How can a small helical protein grip a surface that mixes acidic loops, exposed aromatic rings and a hydrophobic patch? Each calls for different chemistry, and polar groups that lose their water on binding need new partners. That is the problem posed by this site on chemical-damaging agent resistance protein C, from Gammaproteobacteria.

Target sequence: MAISLTKGQNVSLSKTDPSLKNVLVGLGWDARSTDGQNFDLDASIFMTKENGKVPSDSYFIFYNQVHSPCGGVEHTGDNLTGGGDGDDESIIVKLDQIQNDIKSLFIAVTIHEAEARRQNFGQVSNAFVRLVNHDTDEEIVRFDLSEDYSTETAMIFGEIYRHNGEWKFRAVGQGYSGGLYALCQQYGVNVG

Starting design, a 94-residue minibinder: MSLFERLKIRFNRLMVEANEVEKELKELVKEISPKIRKKYAYFIAKILGRFKRMGQFDIEKLTNKQLEGVILESIMLIYAARNLIRTLKEEMAQ

Predicted complex (target, then binder):
Amino acid sequence: MAISLTKGQNVSLSKTDPSLKNVLVGLGWDARSTDGQNFDLDASIFMTKENGKVPSDSYFIFYNQVHSPCGGVEHTGDNLTGGGDGDDESIIVKLDQIQNDIKSLFIAVTIHEAEARRQNFGQVSNAFVRLVNHDTDEEIVRFDLSEDYSTETAMIFGEIYRHNGEWKFRAVGQGYSGGLYALCQQYGVNVG
Amino acid sequence: MSLFERLKIRFNRLMVEANEVEKELKELVKEISPKIRKKYAYFIAKILGRFKRMGQFDIEKLTNKQLEGVILESIMLIYAARNLIRTLKEEMAQ
């Protein structure tokens, strides 16, 4: 039975599932078209060091970087089929392959061209993040986003992080009005 | 020169680069095997679709903030396309 988290709560992944090595990060949402323009959402991970910054732009795992340099994170998702059929996007995290100086993996979803399309997360419902043991297909943790994000165009859904020799997950649910740019600035990704 | 005019010049330069990269990607997609094409289909379709949309913008109708956002997304699209090209070439070499 998966642990359901609320915003701000955390759980030890290592203690909840001692066999956990390969995590499927599943992300889902329902989005409505506005002005006849479909939503185009992207899932991504920022792999940051203790200082909260990526070691290089290659540690921003997005449709622009299919695999992390260490091999521990791989984007595999599909974002156009939305609805009740499970995850809209997924990312594979191989915990034992993540290099030692990486402290946190921030799980993000952003709306492509949100400003130009006049779109925001207030038009997105049933958003969730879940972590699944990829080797057993058992869901470990789930966080359903329930707040109103009507001024935000980017979100951090959750954080996988190192703490006292174990991996933990924190339900974040933090929105940003500056879209992908704001996240890139926060995590030190050079986009210019 | 106004901020909008500077942003417009920036976008037009990105459009030139985008056209060159898009052409290279399309040619490469024709060369890769059906197995590789299936493996990367999601990323190929996303990137090519976004290049198409980039070419369809009427930037004269955007505000400064909107055009700044489009420029950022265009930079990321070009970077993503270059990374995909590199990845596909590596797959072909195997």
């Amino acid at each position: 039975m998966a642990i359901s988290l609320t915003k701000g709560q955390n759980v030890s992944l290592s203690k909840t599932d001692p066999s956990l090595k390969n995590v499927l990060v599943g992300l889902g949402w329902d989005a409505r078209s506005t002005d006849g323009q479909n939503f185009d959402l992207d899932a991504s991970i920022f792999m940051t060091k203790e200082n909260g910054k990526v070691p290089s732009d290659s540690y921003f795992i997005f449709y622009n970087q299919v695999h992390s340099p260490c091999g521990g994170v791989e984007h595999t998702g599909d974002n156009l089929t939305g609805g009740g059929d499970g995850d809209d996007e997924s990312i594979i995290v191989k915990l034992d392959q993540i290099q030692n100086d990486i402290k946190s993996l921030f799980i993000a979803v952003t709306i492509h061209e949100a400003e130009a399309r006049r779109q925001n997360f207030g038009q997105v419902s049933n958003a969730f993040v879940r972590l699944v043991n990829h080797d057993t297909d058992e869901e470990i943790v789930r966080f359903d986003l329930s707040e109103d994000y009507s001024t935000e165009t980017a979100m951090i859904f959750g954080e996988i992080y190192r703490h006292n020799g174990e991996w933990k997950f924190r339900a974040v649910g933090q929105g940003y009005s500056g879209g992908l740019y704001a996240l890139c600035q926060q995590y030190g990704v050079n986009v210019g | 020169m106004s901020l909008f005019e500077r942003l417009k010049i920036r976008f037009n330069r990105l459009m030139v680069e985008a056209n060159e990269v898009e052409k290279e990607l399309k040619e490469l997609v024709k060369e890769i095997s059906p197995k590789i094409r299936k493996k990367y289909a999601y990323f190929i379709a996303k990137i090519l679709g976004r290049f198409k949309r980039m070419g369809q913008f009427d930037i004269e109708k955007l505000t400064n903030k909107q055009l700044e956002g489009v420029i950022l997304e265009s930079i990321m699209l070009i970077y993503a396309a270059r990374n995909l090209i590199r990845t596909l070439k590596e797959e072909m070499a195997q």

All structures and effects described here come from computation, and none has been measured in an experiment. Each variant is compared with the baseline, the best design up to that point.

Q: What does V70R do in the binder's third helix?

A: It is predicted to be tolerated, with no gain, and the baseline stays. Val70 only grazes target Ala116, whereas Arg70 forms a salt bridge with target Glu113. Binder Arg53 loses its own bridge to that glutamate, so the edit may simply trade one ion pair for another.

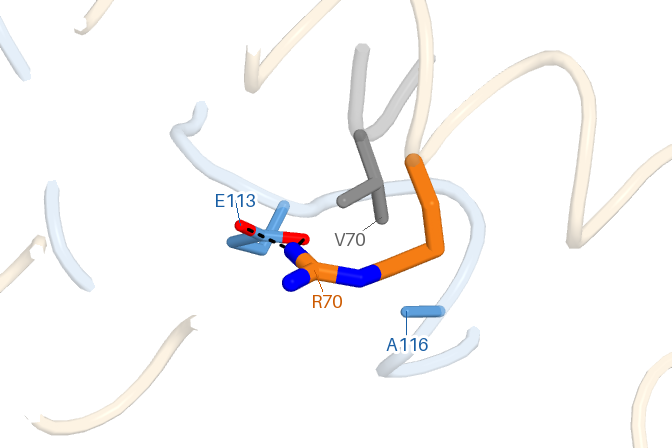
V70R is shown near target Glu113 and Ala116, with the old side chain gray, the new one orange and target residues blue. Throughout, dashed lines are the polar contacts of just the one model drawn; the text follows the consensus of the predictions, so the two can differ.

Q: How does R53K, in the second helix, fare?

A: The model finds binding about equally likely, and the edit is set aside. Lysine gives up the arginine's salt bridge to target Glu113 and still sits near the like charge of target Arg117. That bridge appears to contribute little here.

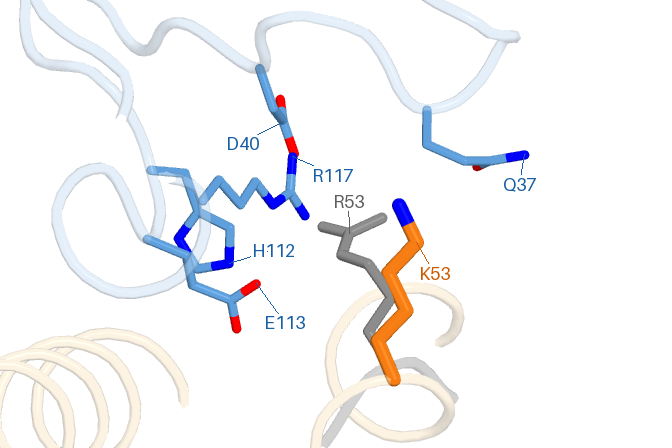
R53K with target Glu113, Arg117 and their neighbours.

Q: What follows from Q66E in the third helix?

A: The predicted effect is neutral, so Gln66 stays. Glutamine lies against target Glu115 and hydrogen-bonds to its backbone. Glutamate replaces those contacts with a salt bridge to target Arg118, apparently an even exchange.

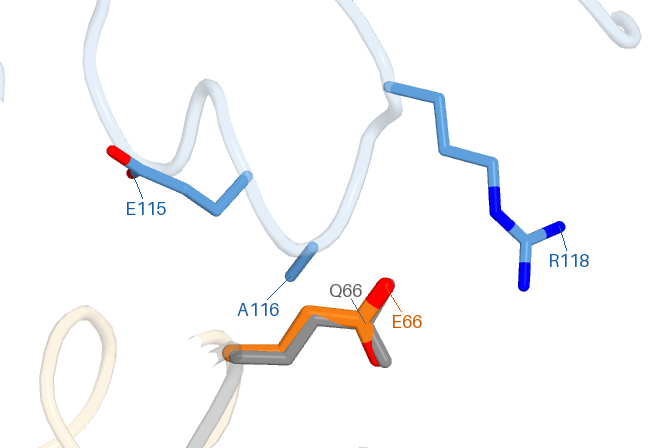
Q66E beside target Glu115, Ala116 and Arg118.

Q: What happens with M76L, midway along the third helix?

A: This edit is predicted to be tolerated, without displacing the baseline. Methionine touches target Phe60, Leu180 and Val191, while the branched leucine meets Phe62 and Leu180. Either side chain seems to give this patch adequate hydrophobic cover.

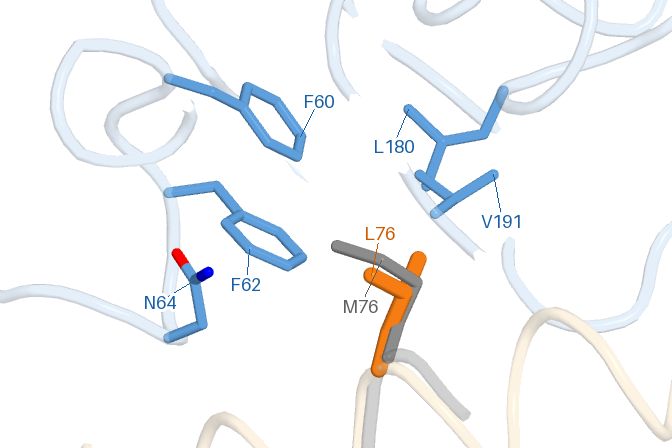
M76L among target Phe60, Phe62, Leu180 and Val191.

Q: How does Y42W, a larger ring in the second helix, compare?

A: Binding is no more or less likely, by the model, and Tyr42 stays. Tyrosine rests against target Gly77 and Asp78 and hydrogen-bonds to Glu89. Tryptophan spreads further, onto target Tyr63, His75 and Glu89, but lacks that hydrogen bond, which may cancel the benefit of extra surface.

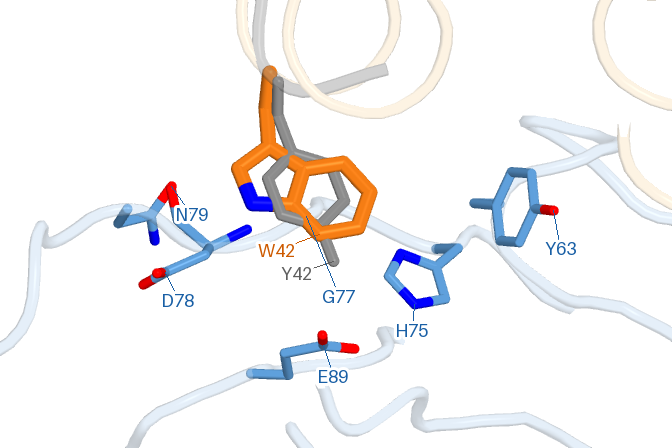
Y42W with target Tyr63, His75, Gly77, Asp78 and Glu89.

Q: What is the effect of K46N, one turn further along?

A: It is predicted to be severely damaging and is dropped. Lys46 forms salt bridges with target Asp42 and Glu89 while leaning on Tyr63. The variant cannot be placed reliably on the target, so its contacts are unknown. A short, neutral amide presumably cannot replace a charge reaching toward those acids.

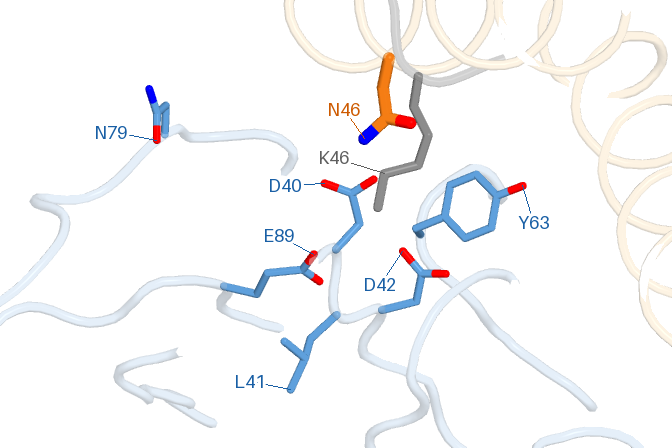
K46N near target Asp42, Tyr63 and Glu89.

Q: And K46Y, at the same position?

A: The model makes this variant far less likely to bind, so Lys46 remains. Again there is no trustworthy bound arrangement to inspect. Tyrosine has length and a hydrogen-bonding group but, like asparagine, no positive charge, which suggests that the lysine's salt bridges are what matter.

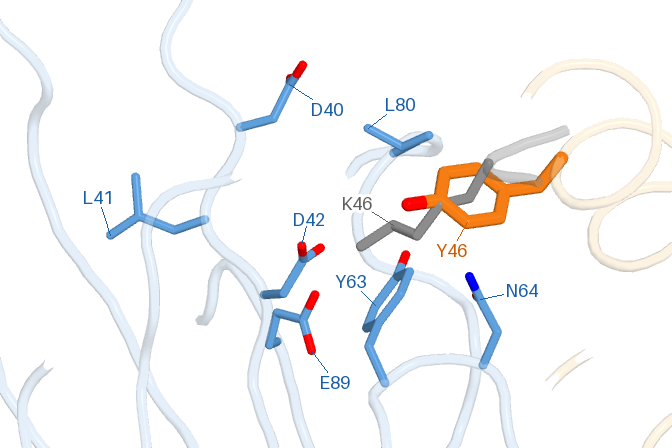
K46Y near target Asp42, Tyr63 and Glu89.

Q: What comes of F43Q+N83V, in the second and third helices respectively?

A: The pair is predicted to be strongly advantageous and becomes the baseline. Phe43 lies against target Tyr63, Val66 and His75, whereas Gln43 meets Asn64. Asn83 touches target Asn64 and hydrogen-bonds to its backbone, whereas Val83 settles against Phe62 and Gln65.

Elsewhere, binder Ile47, Ile75 and Tyr79 gain contacts with target Asn64, Tyr181 and Phe62 respectively, while binder Tyr42 and Ala80 lose some of theirs. The helices may sit better around the target's aromatic loop, but neither edit can be credited alone.

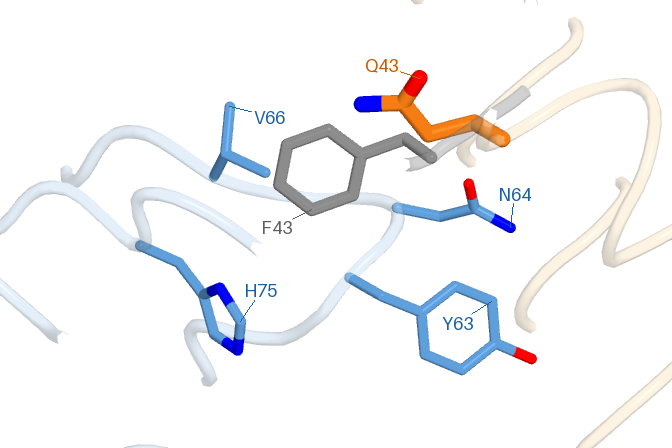
F43Q with target Tyr63, Asn64, Val66 and His75.

Q: How does the third helix respond to L72H+M76I?

A: The prediction is essentially unchanged, and neither edit is kept. His72 touches target Tyr181 as leucine does. Ile76 retains target Leu180, Tyr181 and Val191 but misses Phe60 and Cys184, which methionine reaches in this baseline. Added hydrogen bonds from binder Gln66 and Glu73 to the target backbone may compensate.

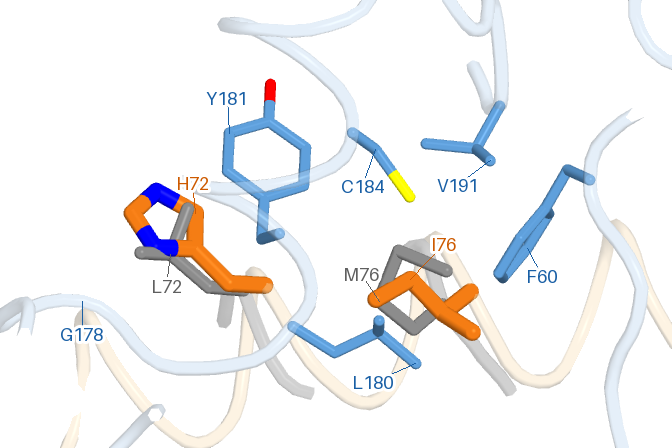
L72H+M76I by target Leu180, Tyr181, Cys184 and Val191.

Q: What does E73L do in the same helix?

A: Binding becomes far less likely, by the model, and the edit is discarded. Glu73 hydrogen-bonds to target His112 and lies against both it and Glu113. Leucine only touches His112, and the binder shifts, with Ile47 losing its contact and Arg50 its hydrogen bond to target Tyr63. A polar group here probably helps hold the binder in register.

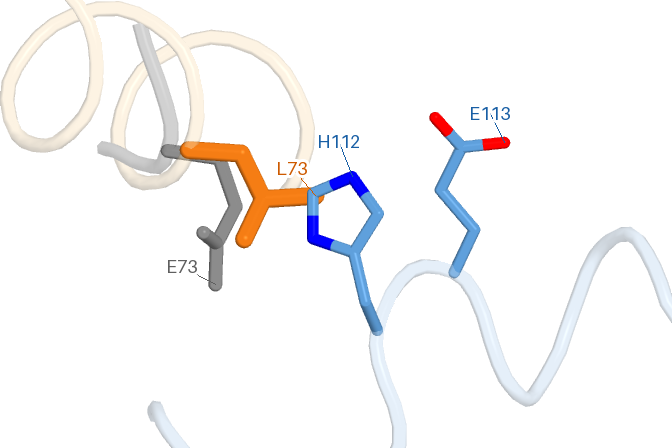
E73L near target His112 and Glu113, with the old binder superimposed on the new pose.

Q: What about R50K in the second helix?

A: It is predicted to be highly damaging, so Arg50 stays. Lysine preserves the salt bridges to target Asp40 and Asp42 and the contacts with Tyr63 and His112, but loses the hydrogen bond to Tyr63. Binder Arg53 also loses contacts with target Gln37 and Glu113. Charge alone seems insufficient, perhaps because arginine's flat guanidinium group can serve more partners at once.

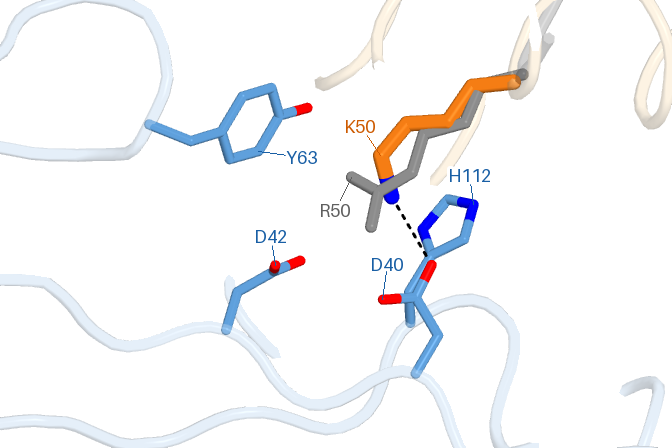
R50K among target Asp40, Asp42, Tyr63 and His112.

Q: How does M76P affect the third helix's fit?

A: The model rates this variant less likely to bind, and the baseline holds. Proline keeps target Leu180 and Tyr181 but not Phe60, Cys184 or Val191, and binder Arg50 no longer rests against target Tyr63. Proline also lacks the backbone NH used in helical hydrogen bonding, so strain may matter more than its short reach.

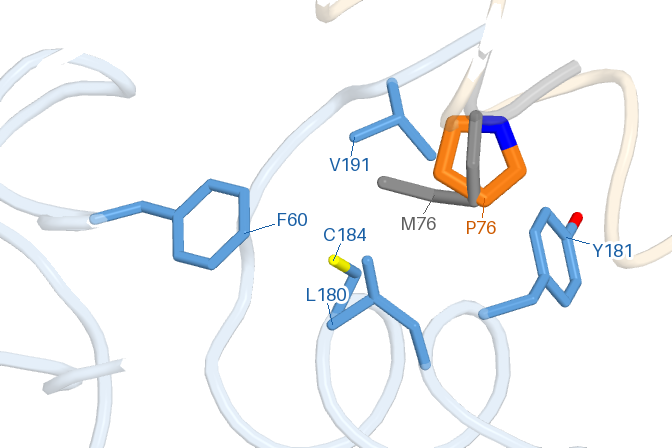
M76P with target Phe60, Leu180, Tyr181, Cys184 and Val191.

Q: What results from E73D, which shortens a third-helix side chain?

A: The edit is predicted to be advantageous and joins the baseline. Aspartate stays against target His112 and Glu113, but hydrogen-bonds to the backbone of Glu113 instead of to His112. Taken with E73L, this suggests that the site favors a carboxylate, and that the shorter one fits more comfortably.

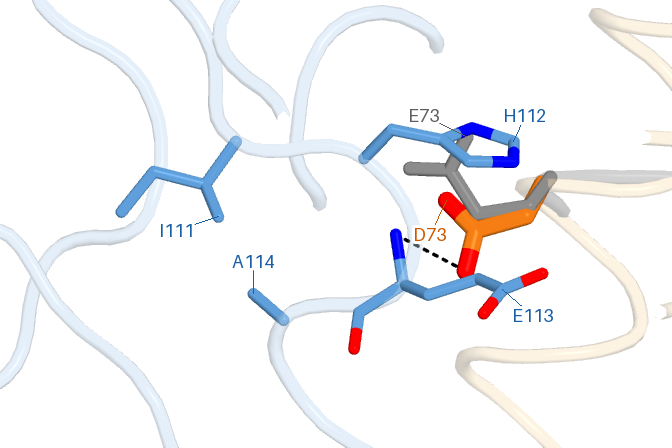
E73D beside target Ile111, His112, Glu113 and Ala114.

Q: How does M76L+A80T, on successive turns of that helix, fare?

A: Together the edits are predicted to be damaging, and both are dropped. Leu76 loses target Phe60 and Cys184, while Thr80 keeps alanine's contact with target Phe62 and its backbone hydrogen bond to Asn64. Binder Ile47 and Arg50 lose packing against target Asn64 and Tyr63 respectively. The bulkier threonine may crowd this loop, but M76L alone is tolerated on a different baseline, so the cause remains uncertain.

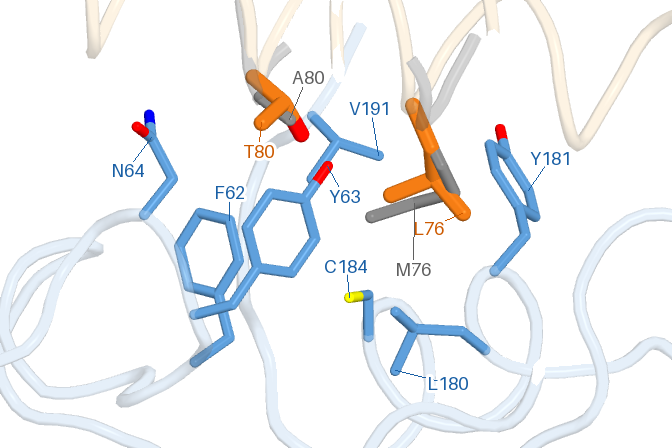
M76L+A80T with target Phe62, Asn64, Leu180, Tyr181 and Val191.

Q: What does F57K do in the loop between the second and third helices?

A: It leaves binding about as likely as before, by the model, and Phe57 stays. Phenylalanine touches target Glu113 and Ala116. Lysine leaves Ala116 but keeps Glu113 and adds a salt bridge to it, so this position seems to accept either chemistry.

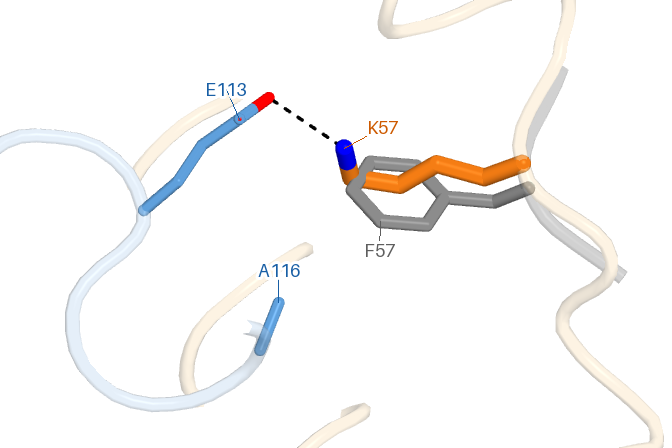
F57K near target Glu113 and Ala116.

Q: What is the outcome of R50M+I75M, in the second and third helices?

A: This variant is far less likely to bind, by the model, and is not kept. Met50 touches target His112 but loses the arginine's bridges to Asp40 and Asp42 and its hold on Tyr63. Met75 keeps target Tyr181 and loses Val191. Binder Lys46 picks up target Asp40, evidently without making up the difference. R50K points to position 50 as the likelier cause, though this pair does not separate the edits.

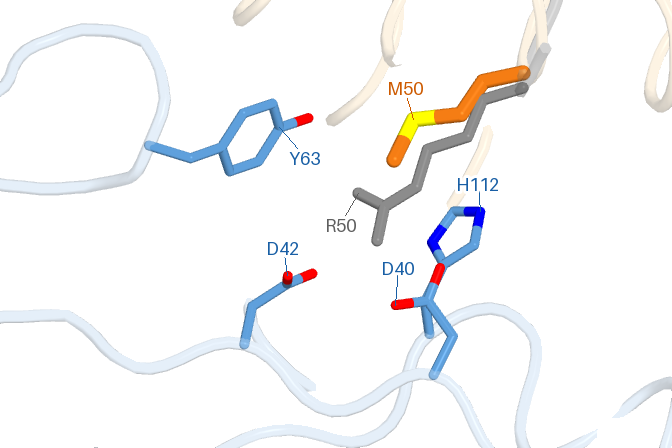
R50M among target Asp40, Asp42, Tyr63 and His112.

Q: How does I47T, in the second helix, compare?

A: The model finds it more likely to bind, and it becomes the baseline. Isoleucine rests against target Tyr63 and Asn64, whereas threonine hydrogen-bonds to Asn64, which binder Leu84 now also touches. A small polar side chain plausibly suits that amide better than a hydrocarbon does.

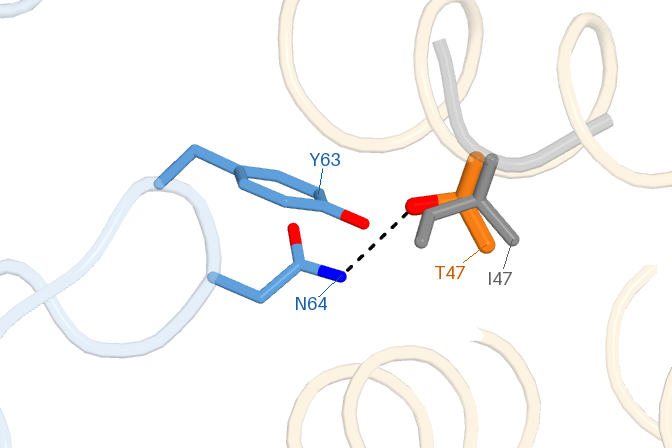
I47T beside target Tyr63 and Asn64.

Q: What happens with L72H+M76V in the third helix?

A: The pair is predicted to be tolerated, with no advantage, so the baseline stays. His72 preserves leucine's contact with target Tyr181, and Val76 reaches only Leu180 and Tyr181 of the methionine's partners. Proline touches the same residues yet fares worse, which supports the idea that its problem lies in the backbone.

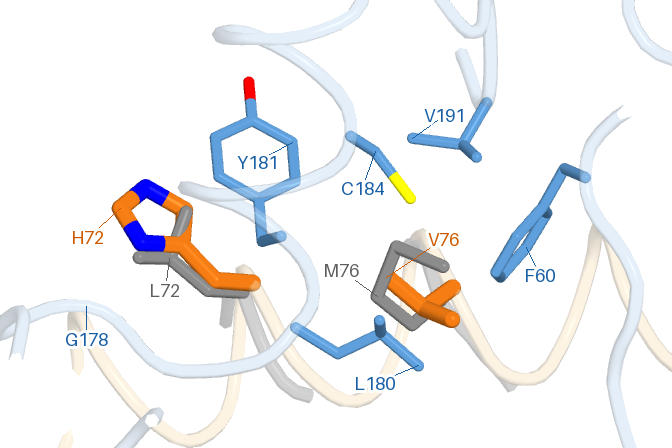
L72H+M76V by target Phe60, Leu180, Tyr181 and Val191.

The best design overall carries F43Q+I47T+E73D+N83V. By the model, it is far more likely to bind than the starting design, and its interface is predicted with confidence.

Final sequence: MSLFERLKIRFNRLMVEANEVEKELKELVKEISPKIRKKYAYQIAKTLGRFKRMGQFDIEKLTNKQLEGVILDSIMLIYAARVLIRTLKEEMAQ

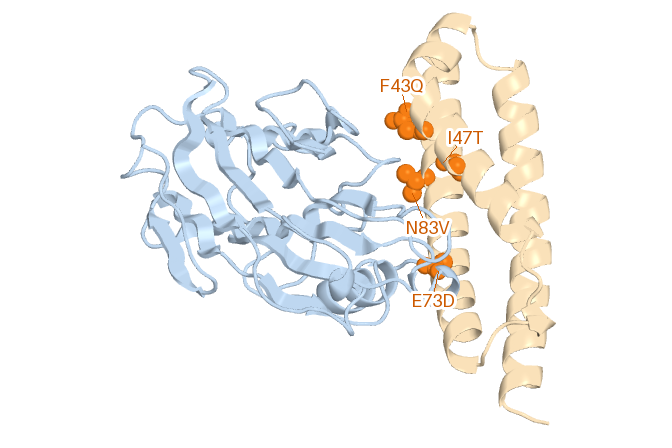
The whole final complex, with the target pale blue, the binder pale orange and side chains that differ from the start as orange spheres.

Q: What does this target want from a binder?

A: The predictions favor positive charge facing target Asp40 and Asp42, supplied by binder Lys46 and Arg50, with the arginine also hydrogen-bonding to target Tyr63. Beside target His112 and Glu113, they favor a carboxylate at binder position 73, preferably aspartate. Around the target loop from Phe62 to Gln65, they favor a small hydrogen-bonding residue at binder position 47, along with polar Gln43 and nonpolar Val83 as a pair. The patch around target Leu180 and Tyr181 accepts several hydrophobic side chains at binder position 76, though none of those tried improves on methionine.

The predictions argue against neutral replacements for binder Lys46, even a conservative lysine at 50, leucine at 73, proline at 76, and the combination M76L+A80T. New salt bridges from binder positions 57, 66 and 70 bring no predicted gain, so an added contact is best weighed against whatever it displaces.